# Binder design against UPF0250 protein HCH_05838

The target is UPF0250 protein HCH_05838 from Hahella chejuensis.

Target sequence: MTDSQKEAPKIEFPCDYPLKVIGVAGPDFQEVVATIVRAHAPEFDASSIDALDSRNGKYLSLRFSIQAQSEEHIRRLFLDLKAHSAVQMVL

Starting minibinder sequence: NNSMSADYFRRFFAEQNRPFVEKARRVISERTGEADSFSDADIIQALFETFSDDDIFDIIDEVNQ

Structure prediction before any mutation:
Amino acid sequence: MTDSQKEAPKIEFPCDYPLKVIGVAGPDFQEVVATIVRAHAPEFDASSIDALDSRNGKYLSLRFSIQAQSEEHIRRLFLDLKAHSAVQMVL
Amino acid sequence: NNSMSADYFRRFFAEQNRPFVEKARRVISERTGEADSFSDADIIQALFETFSDDDIFDIIDEVNQ
């Protein structure tokens, strides 16, 4: 065992932080997510979201990045996203 | 303090996603035939980087059954 295995990779702020949000598909889901994200990151470009539908149309997977300023910034965004009833998983 | 361990966030996310994490562990065990020894942080990273979106959709369906 080496010291490098005890020194996990660090996130240094500010950084581009990637997120994945999966939820129940609906006509407003992507806009709802974008609205929540912009409340936490006003510079966020909603056109940058990469969306993938499930084969049966039941779910939507949204991939995007924010410029994260701190641990608390990511945590607050994560909790607000997860709190929305249409959101199933935030990664 | 403007830095922190990536594993810290993954452990936080795991607690918020506990049913999905446990299902993902089972999926990995079934695919590899080995006992699951992965940390919570490893599972969250796998959900983000290794599992396909279709795999994630299946996990969600099974948890919500």

All structures and binding changes described here are computational predictions, not experimental observations.

## The N-terminal segment and helices 2 and 3

If S3R+I60L is applied to the starting binder, binding is predicted to go down. In helix 3, L60 touches the same target residues as the isoleucine: I22, Y59, Q88 and M89. In the binder's short strand, R3 leaves target E12 for A8 and the backbone of E7. Binder N2 and M4 also lose their backbone hydrogen bonds to target F13 and I11. Disturbed strand pairing is a plausible cause, although neither edit is tested alone. The starting design stays.

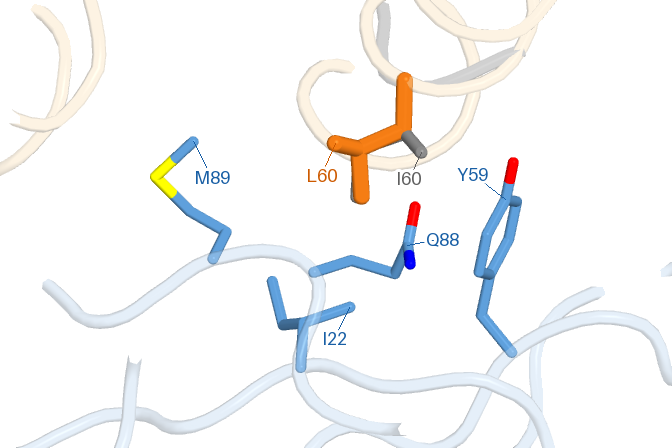
I60L beside target I22, Y59, Q88 and M89, with the old side chain in gray, the new one in orange and target residues in blue. The close-ups each come from a single predicted structure, whose polar contacts are dashed; only those that persist from model to model count as bonds in the text.

Introducing A6E+I56K increases the binder's predicted affinity, making this the best design so far. At the start of helix 1, E6 keeps the alanine's backbone hydrogen bond to target P9 and its contact with I11, and adds packing against P9. In helix 3, K56 still lies against target I22 and M89 and now reaches L91. Its charge sits near target K20, which loses its salt bridge to binder D53. The extra packing from the two longer side chains may outweigh that cost.

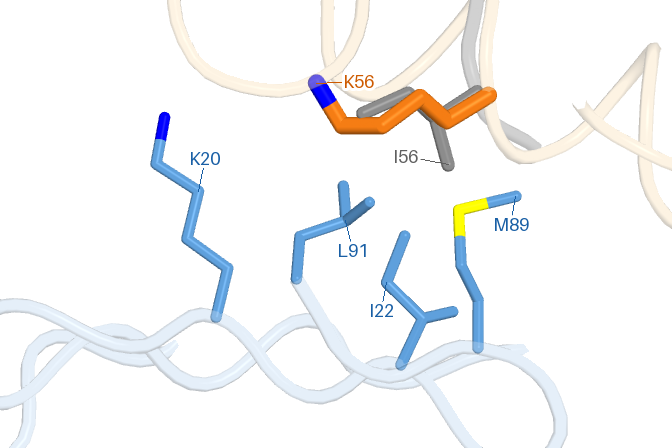
I56K among target K20, I22, M89 and L91.

With L47F+D54L, modelled binding comes out weaker than for the best design so far. In helix 2, F47 rests on target M89 where the leucine rests on L91, while L54 leans on target R55, which the aspartate only grazes. The hydrogen bond from binder N17 to the target V90 backbone disappears. The bulkier ring may shift how the helices sit, but its effect cannot be separated from that of D54L. Both edits are dropped.

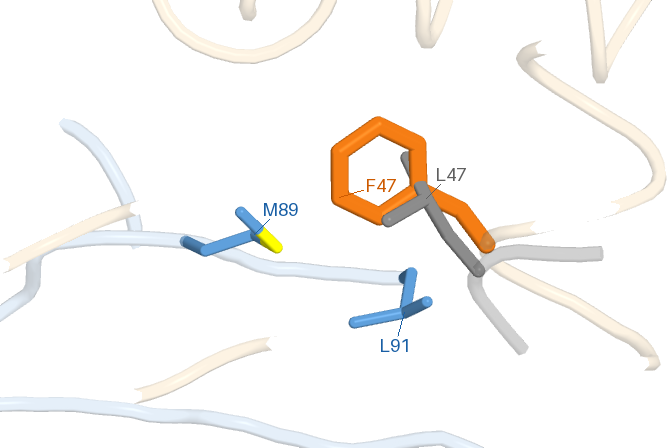
L47F next to target M89 and L91.

In the S3M variant, computed binding is about as strong as in the best design so far. Methionine lies against target E12 just as serine does. Binder N1 picks up hydrogen bonds to the backbone of target F13 and Q69, but these bonds at the chain's tip apparently add little. S3 stays.

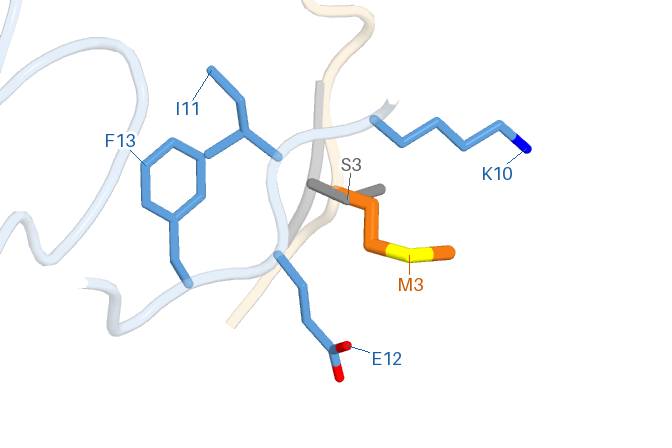
S3M alongside target K10, I11, E12 and F13.

## Helix 1

Were the binder to take on E6A, the expected result would be weaker binding. Alanine preserves the backbone hydrogen bond to target P9 but here loses the packing on P9 and I11. Because K56 remains, this reversal isolates position 6 and shows that glutamate contributes, probably through the reach of its side chain. E6 is kept.

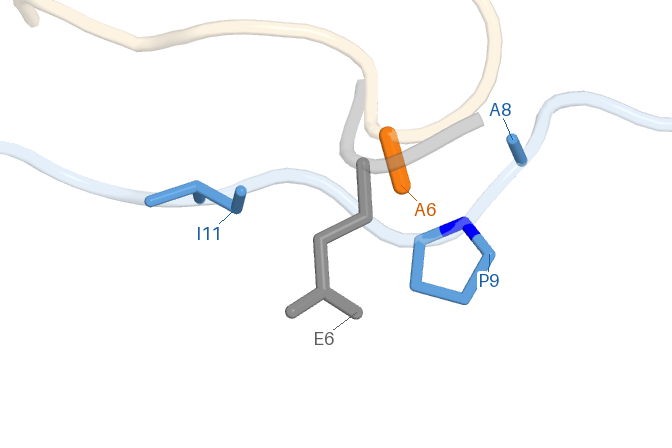
E6A near target A8, P9 and I11.

Predicted affinity for the N17Y variant goes down. Tyrosine retains the hydrogen bond to the target V90 backbone and adds contacts with F78 and L91. However, binder F12 loses its hold on R75, F78 and L79 in the target's helix. The large ring seems to gain its own contacts at the expense of packing elsewhere along helix 1, and N17 is retained.

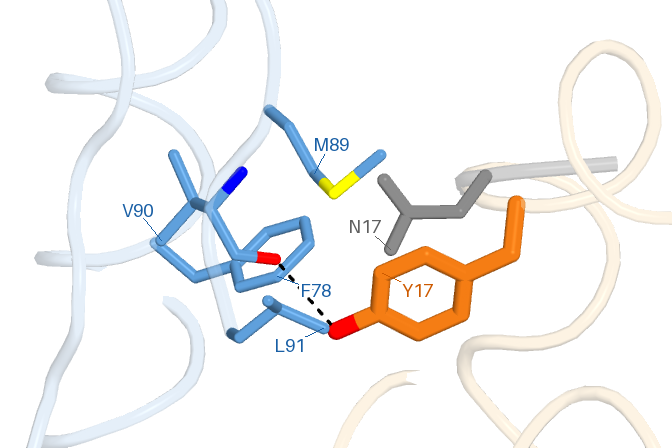
N17Y with target F78, M89, V90 and L91.

## Helix 3 and the target's sheet

If D54T+K56E is applied, binding is predicted to fall sharply. The new polar contacts look attractive: T54 hydrogen bonds to target R55, and E56 forms a salt bridge with target K20. Yet E56 gives up target M89 and L91, keeping only I22 as a packing partner. Covering this nonpolar patch may matter more than matching the nearby charge, though D54T could share the blame. Neither edit is kept.

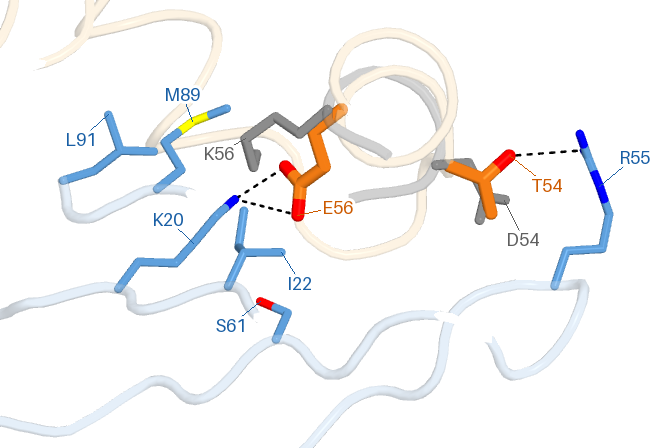
K56E and D54T with target K20, I22, R55, S61, M89 and L91.

Introducing F57N+D61V greatly decreases predicted affinity. Before the edits, F57 spans target I22, S54, Y59 and S61, while D61 forms a salt bridge with target K58 and a hydrogen bond with Y59. The variant cannot be placed reliably on the target, so its contacts are unknown. Removing a broad aromatic surface and a charged anchor together probably leaves helix 3 with too little grip. The pair is discarded.

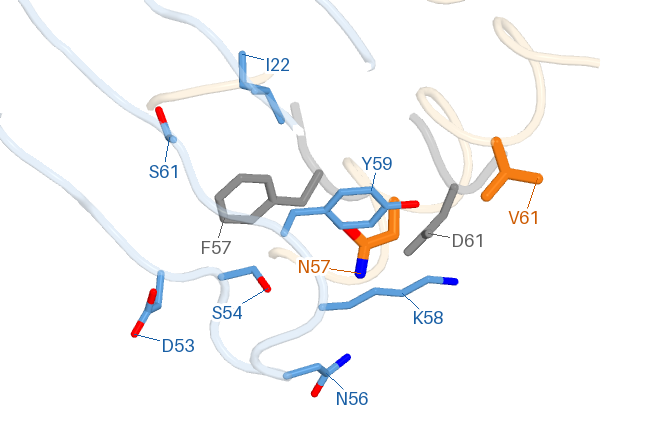
F57N and D61V with target residues including I22, S54, K58, Y59 and S61.

## Helices 1 and 2 and the binder's C-terminal end

With F13I+N64E, computed binding comes out stronger, and this becomes the best design so far. Binder I13 keeps the phenylalanine's contacts with target F78 and L91 but not those with Y17 and I74, and binder F9 gains a contact with target R75. Near the C-terminus, E64 only brushes target Q88, to which asparagine makes a hydrogen bond. A smaller residue at 13 may let helix 1 settle better, but this variant alone cannot divide the credit.

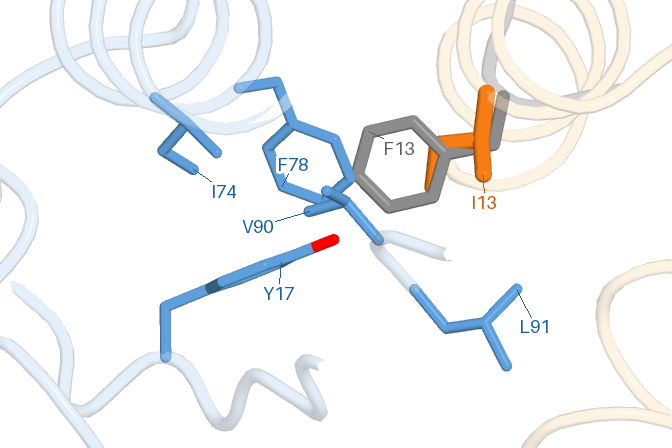
F13I among target Y17, I74, F78, V90 and L91.

In the F12W+F48Q variant, predicted binding roughly matches the best design so far. Tryptophan covers target R75, F78 and L79, as phenylalanine does. In helix 2, Q48 keeps the backbone hydrogen bond to target K20 and the contact with L91, but no longer packs against P18, L19 or K20. Either both edits are tolerated or their effects cancel. Neither is carried forward.

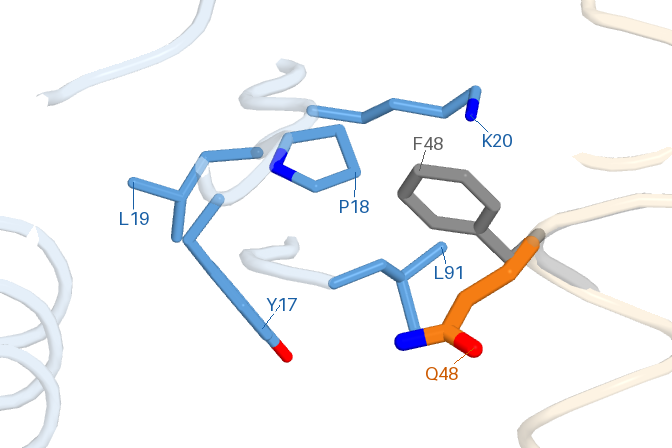
F48Q beside target Y17, P18, L19, K20 and L91.

Were the binder to take on E6L+F48E, essentially no change in binding would be expected. L6 reproduces the glutamate's contacts with target P9 and I11, which supports the idea that size matters more than charge there. E48 makes no lasting contact with the target, so the many contacts of F48 may be worth less than they appear, unless L6 compensates. E6 and F48 remain.

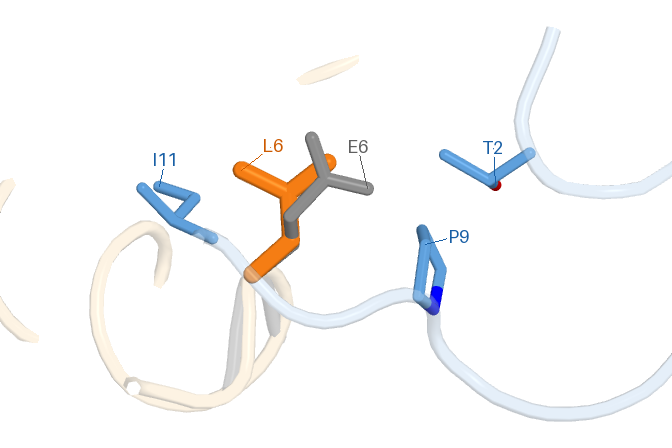
E6L near target T2, P9 and I11.

Predicted affinity for the I13A variant stays about the same. Alanine still touches target F78 but no longer reaches L91, while binder Y8 gains contacts with target E71 and R75. Position 13 of the binder appears to need little bulk. With no clear gain, isoleucine stays.

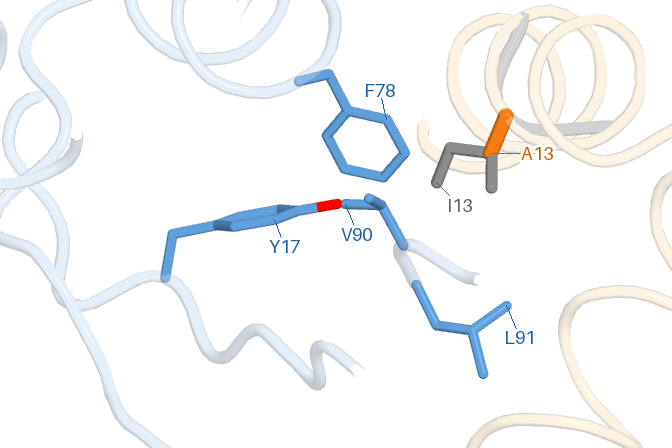
I13A with target Y17, F78, V90 and L91.

If F48Y is applied, modelled binding goes down. Tyrosine keeps the packing on target P18, L19, K20 and L91 as well as the backbone hydrogen bond to K20, so the local contacts do not explain the result. Farther away, binder E6 loses its hydrogen bond and packing with target P9, which may contribute. The edit is dropped.

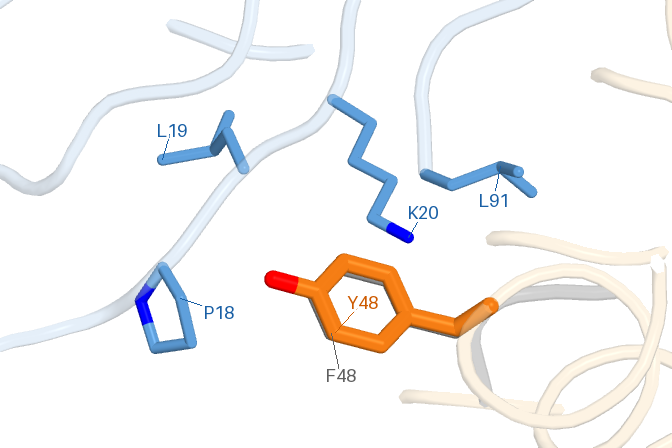
F48Y against target P18, L19, K20 and L91.

## Polar contacts around the interface

Introducing N17W+D61I lowers predicted affinity by a large margin. The edits replace two polar anchors: N17, which bonds to the target V90 backbone, and D61, which pairs with target K58 and Y59. No dependable bound arrangement emerges, so new contacts cannot be read. The result echoes both the earlier large ring at 17 and the earlier nonpolar residue at 61, and either edit could be responsible. Neither is kept.

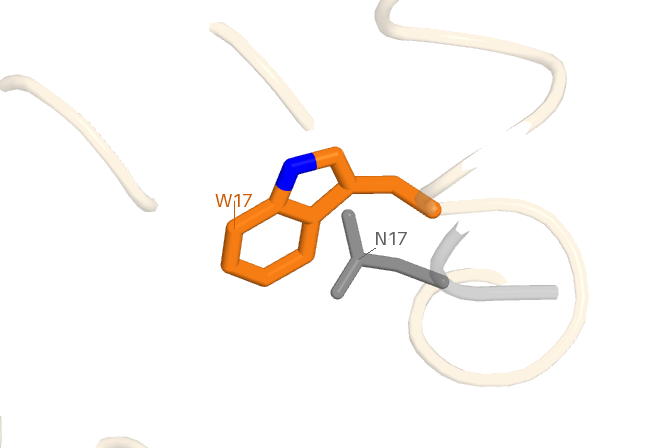
N17W with the old binder laid onto the new pose, where no target residue is close enough to be drawn.

With E64N, predicted binding comes out stronger, giving a new best design so far. The restored asparagine hydrogen bonds to target Q88, which glutamate hardly meets. Its shorter amide side chain can both donate and accept hydrogen bonds and may suit the glutamine better. This design differs from the A6E+I56K design only by F13I, so the earlier gain from F13I+N64E can now be assigned to F13I.

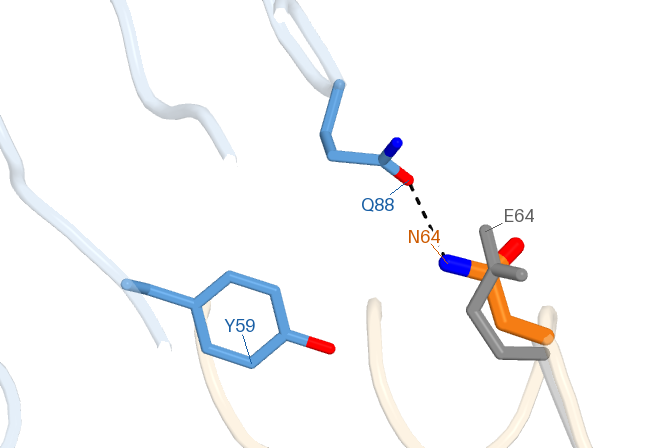
E64N beside target Y59 and Q88.

In the Y8R+F48E variant, computed binding is about level with the best design so far. Binder Y8 only skims target E71 and R75. Arginine forms a salt bridge with the former but brings its positive charge close to the latter, and these effects may offset each other. E48 again gives up the ring's packing, retaining only faint contact with target L91. Neither edit is adopted.

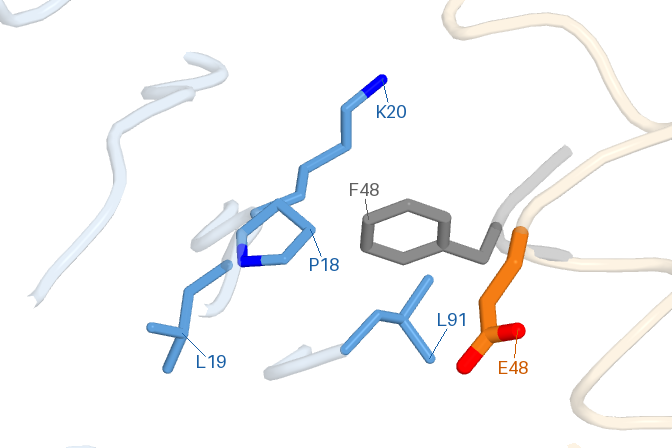
F48E with target P18, L19, K20 and L91.

## What the target wants from a binder

The best design overall is the starting binder with A6E+F13I+I56K. It is predicted to bind far better than the start, with a confidently modelled interface.

Final sequence: NNSMSEDYFRRFIAEQNRPFVEKARRVISERTGEADSFSDADIIQALFETFSDDDKFDIIDEVNQ

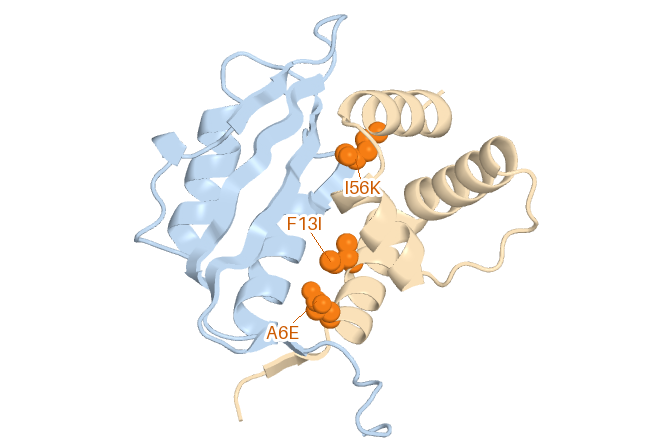
The whole final complex, with the target in pale blue, the binder in pale orange and side chains that differ from the start as orange spheres.

The predictions favor an N-terminal segment in which binder N2, M4 and E6 pair backbone to backbone with target F13, I11 and P9, with a side chain longer than alanine at position 6. Along the target's helix, around F78, they favor aromatic residues at binder positions 9 and 12 and a nonpolar residue smaller than phenylalanine at 13.

On the target's sheet, the favored design covers I22, Y59, M89 and L91 with binder L47, F57, I60 and the long hydrocarbon stretch of K56. Compact polar side chains hold the edges: binder N17 to the target V90 backbone, D61 to target K58 and Y59, and N64 to target Q88. Binder position 48 accepts glutamine or glutamate in paired edits, although tyrosine alone fares worse than phenylalanine.

The predictions argue against large rings at binder position 17, glutamate at 64 and changes that disturb the strand pairing. The steepest predicted losses come in variants that replace D61, together with F57 or N17, or that combine K56E with D54T. These all involve paired edits, so the warning applies most firmly to the combinations.